# Minibinder mutations against an archaeal UspA domain

The target is a UspA domain-containing protein from a Nitrososphaeraceae archaeon, and the sequence used may be just one domain of it.

Target sequence: MNNTVNMSFKNILVPFDFETLSNLALDNAIKIAKFVKDSKITILHVVEELVIPPTVEAFGRQLYSFKTGEVVTGSVYVKELYHEMRSSALKKLEKKKQKCEKAGISCQIIVILGIPKEQIVKYVREQKIDLVVMGTVKRKGISKIMTLGSVARSVSENASCPVMLVH

The starting design is a minibinder of 71 residues: DPSDERAARLLNDLPLGFYRAGLADPSKAEEIRAMLRRYRRAFKQLAGDDAERAKIDAEMDEFEELIRELQ

The site spans the target's stretch from E48 to F66, which is mostly loop with a short helix at T55, V56 and F59, and a helical face bearing Y77, L81, E84 and M85. Hydrophobic side chains there lie among charged ones such as E48 and R61. The binder meets this surface with its first two helices. All structures and changes in binding described here are computed, not measured.

## The target's short helix

A21G, in the binder's first helix, improves predicted binding. The alanine packs against target V56, whereas the glycine only grazes T55, V56 and F59. Elsewhere, binder N12 gains packing on target Y64 and binder M35 on target L50 and V51, while binder L14 and Q45 lose target I52 and M85, respectively. Removing the methyl group may let the helix settle differently against the target. This variant becomes the running best.

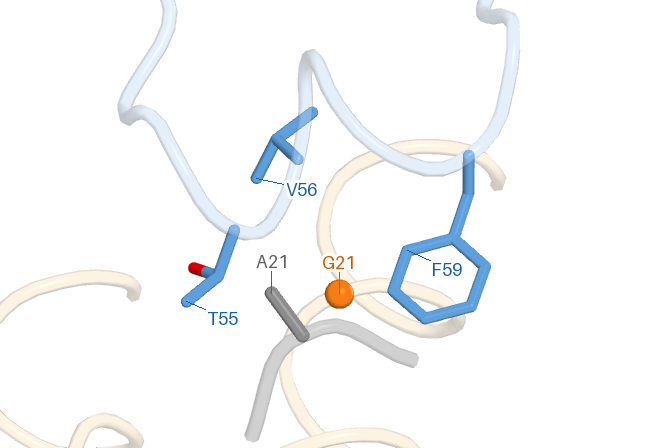
A21G beside target T55, V56 and F59, with the old side chain in gray, the new one in orange and target residues in blue, as in all close-ups. The close-ups each come from a single predicted structure, whose polar contacts are dashed; the text follows the consensus of the predictions, so the two can differ.

## The target's loops and adjoining helix

R20D + R38K + Y39F greatly reduces predicted binding, and no reliable pose emerges. In the running best, binder R20 has no stable contact, but on the second helix R38 hydrogen-bonds to the backbone of target E49. Binder Y39 bonds to the backbone of target V51 while packing on L50, V51 and L81. Phenylalanine lacks the hydroxyl for that bond, a plausible cost that cannot be separated from the other mutations.

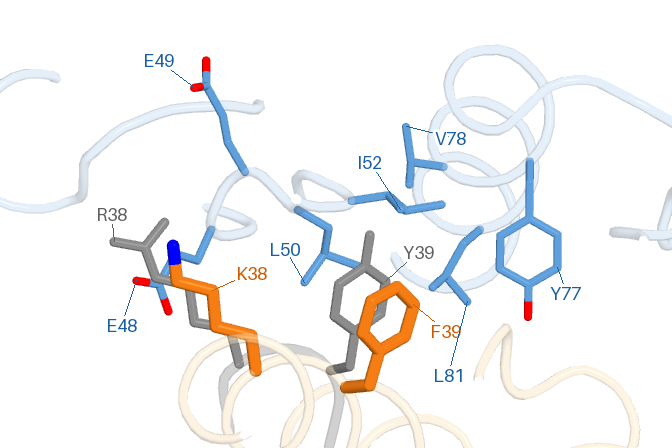
Y39F and R38K with target E48, E49, L50, V51's neighbor I52, and L81.

With L10R, predicted binding is sharply reduced. The backbone of binder L10 hydrogen-bonds to target Y77; the arginine instead packs on target Y64 and bonds to the backbone of S65. Binder L14 gains target Y77, but binder N12 loses its packing on Y64 and Y77 and its bond to the Y64 backbone. The arginine appears to take over Y64 at the asparagine's expense.

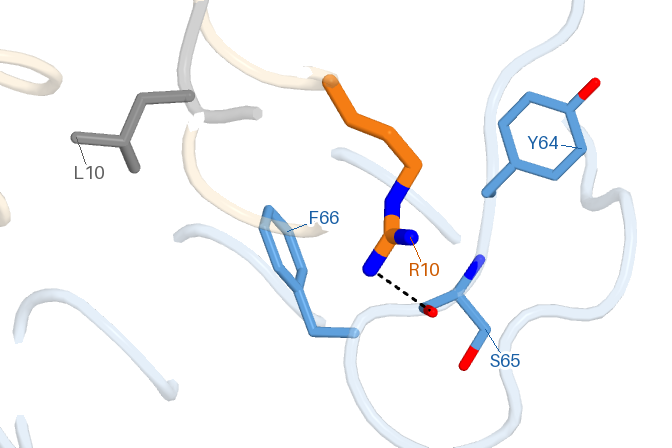
L10R near target Y64, S65 and F66, with the old binder laid onto the new pose.

D13R + G17S + Y39H also brings a large reduction in predicted binding, leaving the binder without a dependable placement. Beforehand, the backbone of binder D13 bonds to target R61, and binder G17 lightly brushes target V56 and R61. An arginine at 13 could repel R61, and histidine at 39 changes the ring that meets the V51 loop. Their separate effects are unresolved here.

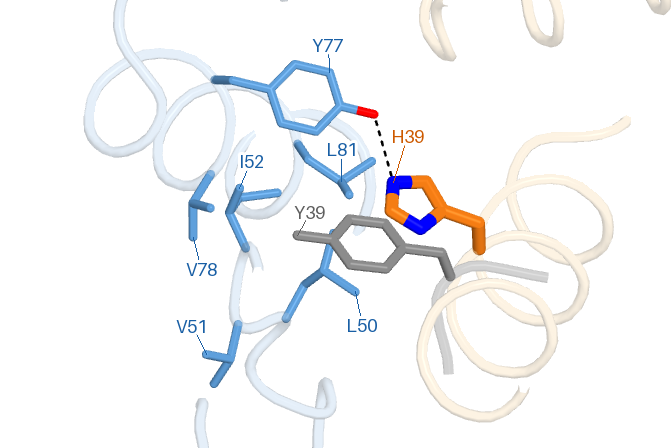
Y39H among target L50, V51, I52, Y77 and L81.

Predicted binding is heavily reduced by R9H + D13M + Y39F, again with no trustworthy pose. Binder R9 makes only a glancing contact with target F66, and methionine at 13 removes a negative charge near target R61. The missing tyrosine hydroxyl is once more a suspect, though not an isolated one.

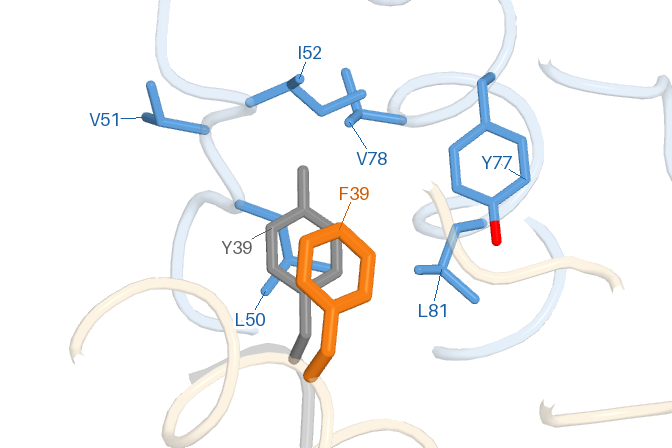
Y39F with target L50, V51, I52, Y77 and L81.

A42R, on the second helix, greatly reduces predicted binding. The binder's alanine packs on target M85, and the arginine variant cannot be placed with confidence. A long, charged side chain probably has no room where a methyl group meets this hydrophobic surface.

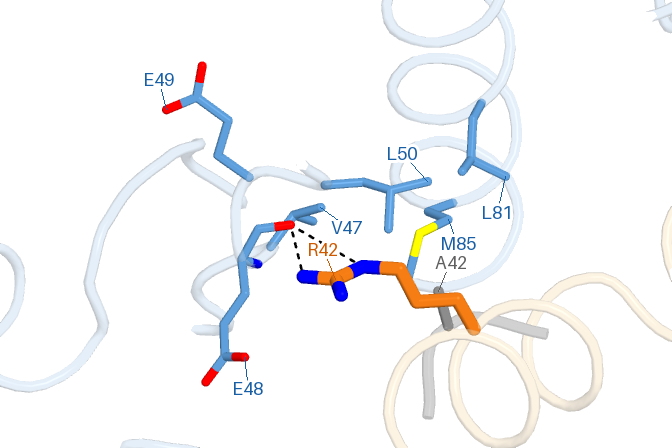
A42R near target E48, L50, L81 and M85.

For F18Y, predicted binding is much reduced. Binder F18, in the first helix, packs on target P53 and V56. Tyrosine keeps P53 and bonds to the V51 backbone, but loses V56. Binder D13, L14 and G17 gain contacts with target R61, Y77 and T55, respectively, while binder N12 stops packing on target Y64 and binder A24 on target F59. Accommodating the hydroxyl seems to cost more than its hydrogen bond returns.

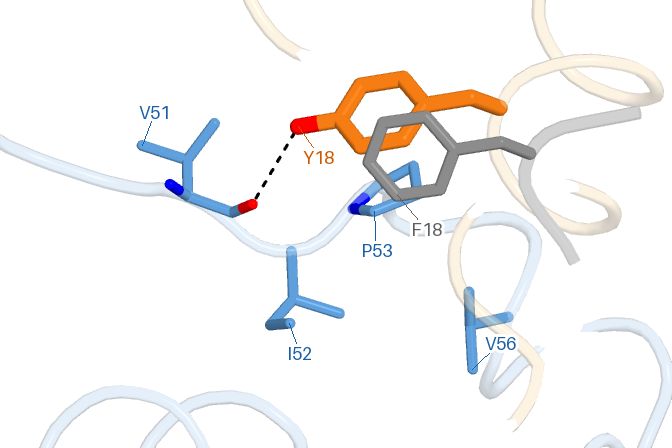
F18Y beside target V51, I52, P53 and V56.

Y39H alone strongly reduces predicted binding, with no credible pose. This mutation is therefore enough to account for the loss in the earlier variant containing it. Histidine is shorter and more polar than tyrosine, so it probably neither reaches the backbone of target V51 nor packs as well on L50 and L81.

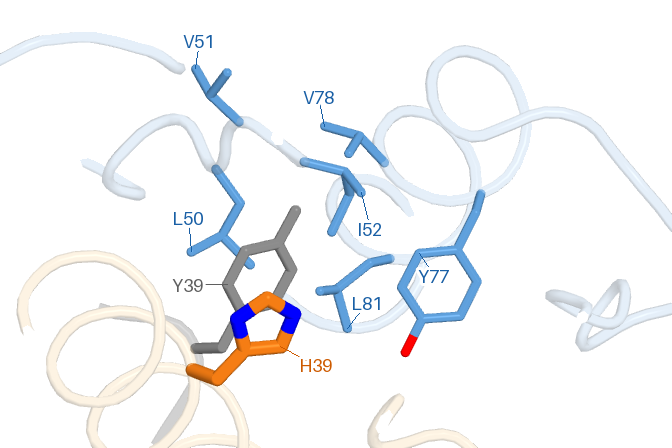
Y39H surrounded by target L50, V51, I52, V78 and L81.

## Around target R61 and M85

D13E + P15A + R20G reduces predicted binding by a wide margin. The glutamate packs on target R61 and forms a salt bridge with it, replacing the backbone bond of binder D13. Position 15 has no stable contact before or after, and the new glycine only skims target T55 and F59. Despite some gains elsewhere, binder N12 loses its hold on target Y64 and Y77. That loss, or a glycine loosening the helix, may outweigh the salt bridge.

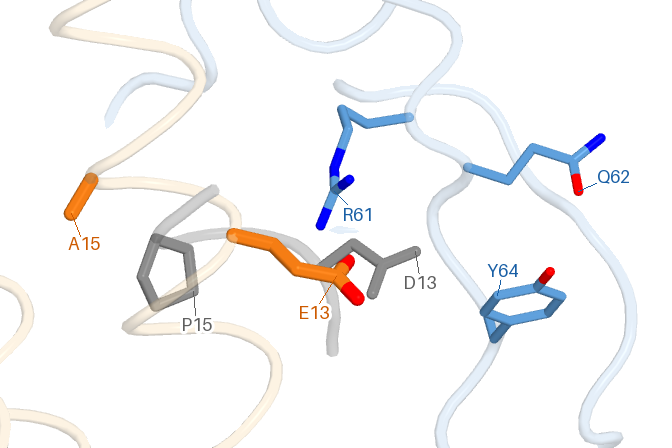
D13E and P15A near target R61, Q62 and Y64.

With D13F + D25E + Q45L, predicted binding is greatly reduced and the pose becomes uncertain. In the running best, binder D25 sits in a loop at the fringe of target T55, and binder Q45 packs on the target's F18 and bonds through its backbone to K92. Hydrophobic replacements at 13 and 45 may suit their charged neighbors poorly, but no single cause can be assigned.

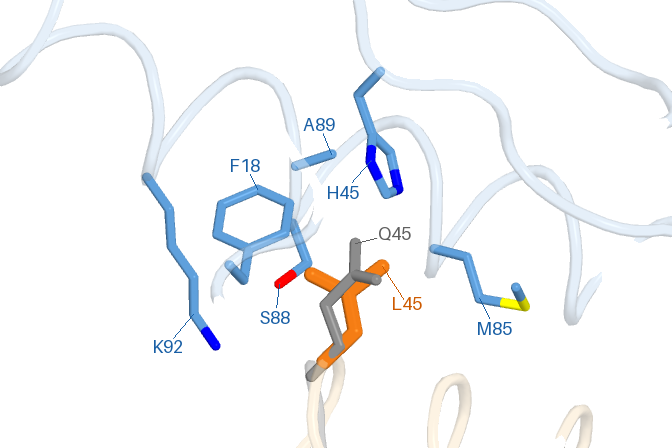
Q45L with target F18, H45, M85, S88 and K92.

A large reduction in predicted binding follows F18Q + R20K + A42H, which yields no reliable complex. Glutamine removes the binder ring that covers target P53 and V56, and histidine adds bulk against target M85. Either would fit the single mutations at these positions, while binder R20 has no stable contact to lose.

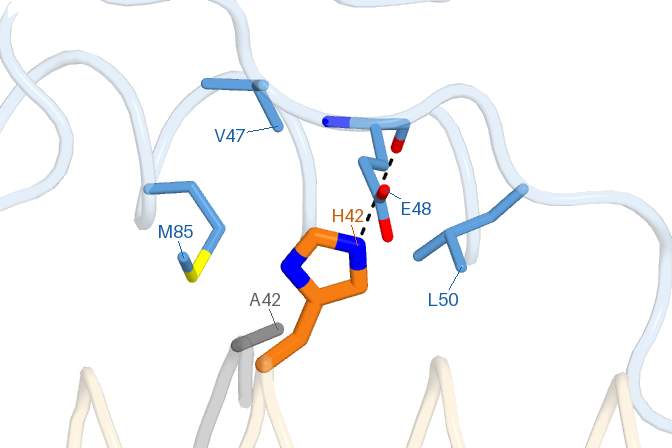
A42H near target V47, E48, L50 and M85.

G17I + Y39V + Q45H leaves predicted binding far reduced, with no settled pose. Valine at binder position 39 has neither the ring nor the hydroxyl that engage target V51. Isoleucine at 17 may also crowd target V56 and R61, and the contribution of histidine at 45 is unknown.

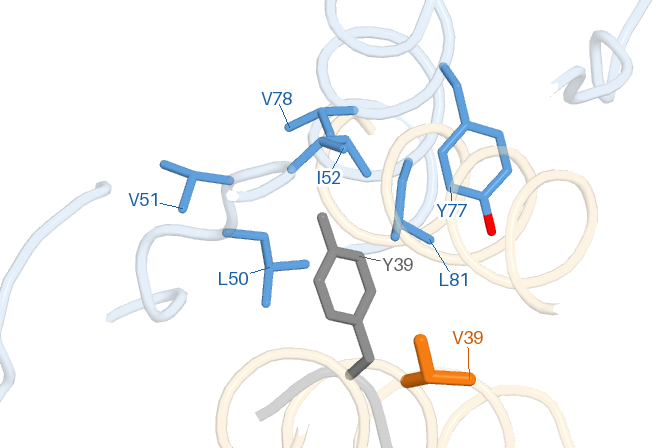
Y39V near target L50, V51, Y77 and L81, with the variant laid onto the earlier design's pose.

L46F substantially reduces predicted binding. The leucine, on the binder's second helix, packs on target E84 and M85. Phenylalanine keeps E84 but trades M85 for F66, and binder M35 loses target L50. The larger ring may disturb how this helix sits.

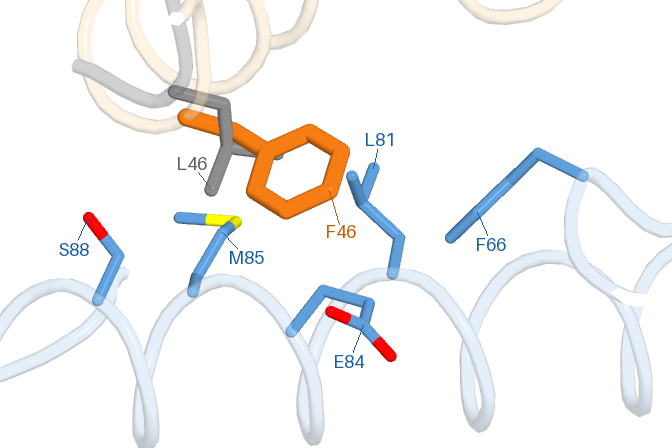
L46F with target F66, L81, E84, M85 and S88.

## The target's F59 to F66 segment and hydrophobic face

L10R + N12R + G17S improves predicted binding and becomes the running best, retaining A21G. Binder R10 packs on target F66 in place of the old backbone bond to Y77. Binder R12 keeps the packing on target Y64, though not the asparagine's hydrogen bond or its contacts with L63 and Y77. The serine packs on target G60 and bonds to the R61 backbone. Binder D13 and L16 also gain packing on R61, and the backbone of binder G21 bonds to target T55.

Since L10R alone greatly reduces predicted binding, its effect evidently depends on its companions. The arginines may share the aromatic residues while the serine secures the loop, but neither N12R nor G17S is tested alone.

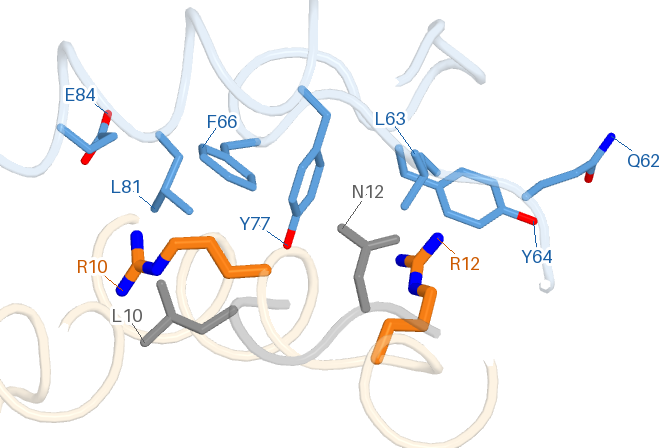
N12R and L10R near target L63, Y64, F66 and Y77.

Predicted binding is reduced by R20A + M35A + F43Y. In the new running best, binder R20 packs on target F59 and G60, albeit close to the like charge of R61, and alanine scarcely reaches them. Binder M35 covers target L50, V51 and P53, of which alanine keeps only P53. Tyrosine at 43 retains target L81 and adds a bond to Y77. Binder S17 gains packing on target R61, but binder D13 loses it and binder R38 loses target L50. The lost packing probably outweighs the gains.

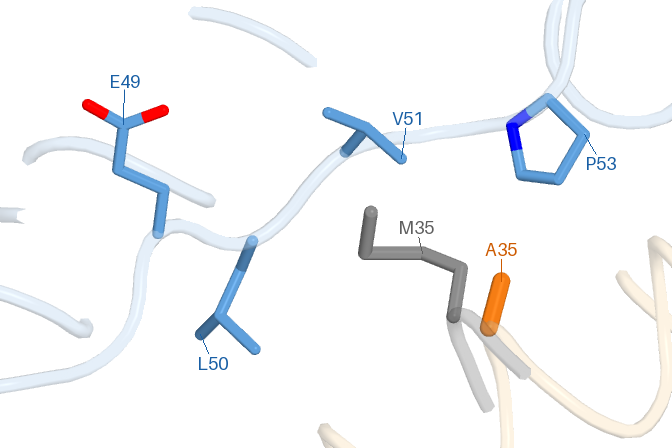
M35A beside target E49, L50, V51 and P53.

R10L + L14H + L16I greatly reduces predicted binding and shifts the pose. These binder positions previously pack on target F66, Y77 and R61, respectively, and none of the replacements holds a stable contact. Binder D13 and S17 also lose their hold around target R61. New contacts from binder Y19 to target P53 and binder Q45 to the M85 backbone apparently cannot compensate.

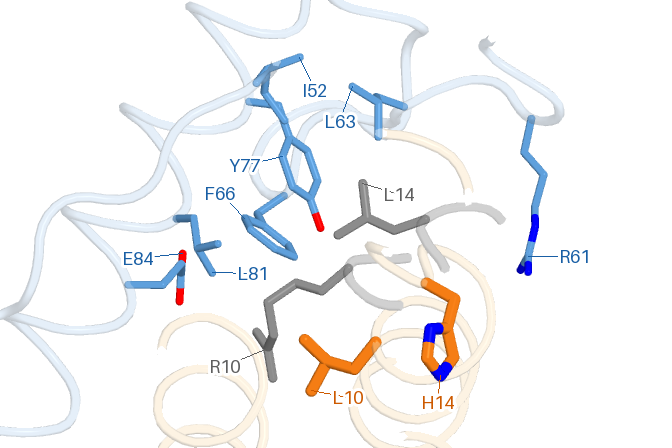
R10L and L14H with target R61, L63, F66 and Y77.

## What the target asks of a binder

The best design overall carries L10R + N12R + G17S + A21G. Its predicted binding is greatly improved over the start, and its interface is modelled with confidence.

Final sequence: DPSDERAARRLRDLPLSFYRGGLADPSKAEEIRAMLRRYRRAFKQLAGDDAERAKIDAEMDEFEELIRELQ

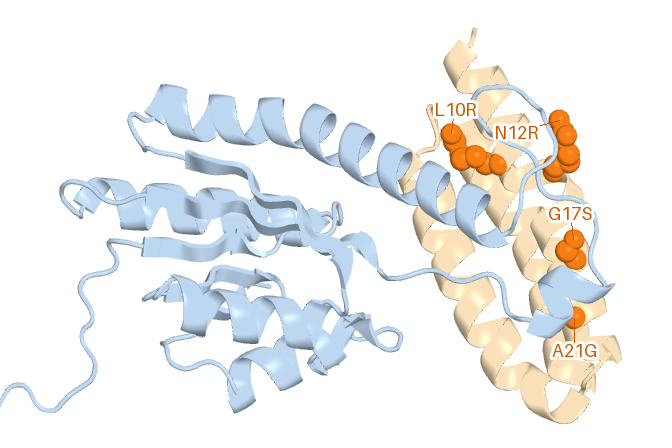
The final complex, with the target in pale blue, the binder in pale orange and side chains that differ from the start as orange spheres.

On the binder's second helix, the predictions favor tyrosine at 39, packing on target L50, V51 and L81 and bonding to the V51 backbone. They favor a small residue at 42 and leucine at 46, both against target M85. Binder M35 and F43 extend the hydrophobic contact, and R38 and R41 engage target E49 and E48, though none of these is tested alone.

On the first helix, the predictions favor phenylalanine at 18 against target P53 and V56, and glycine at 21 beside T55. Arginines at 10 and 12 with serine at 17 are favored as a set along the target's G60 to F66 loop, with binder D13, L14, L16 and R20 retained.

They disfavor histidine at 39, arginine at 42, phenylalanine at 46, tyrosine at 18 and arginine at 10 without its companions. Variants that gain a hydrogen bond or salt bridge while giving up established packing often have reduced predicted binding.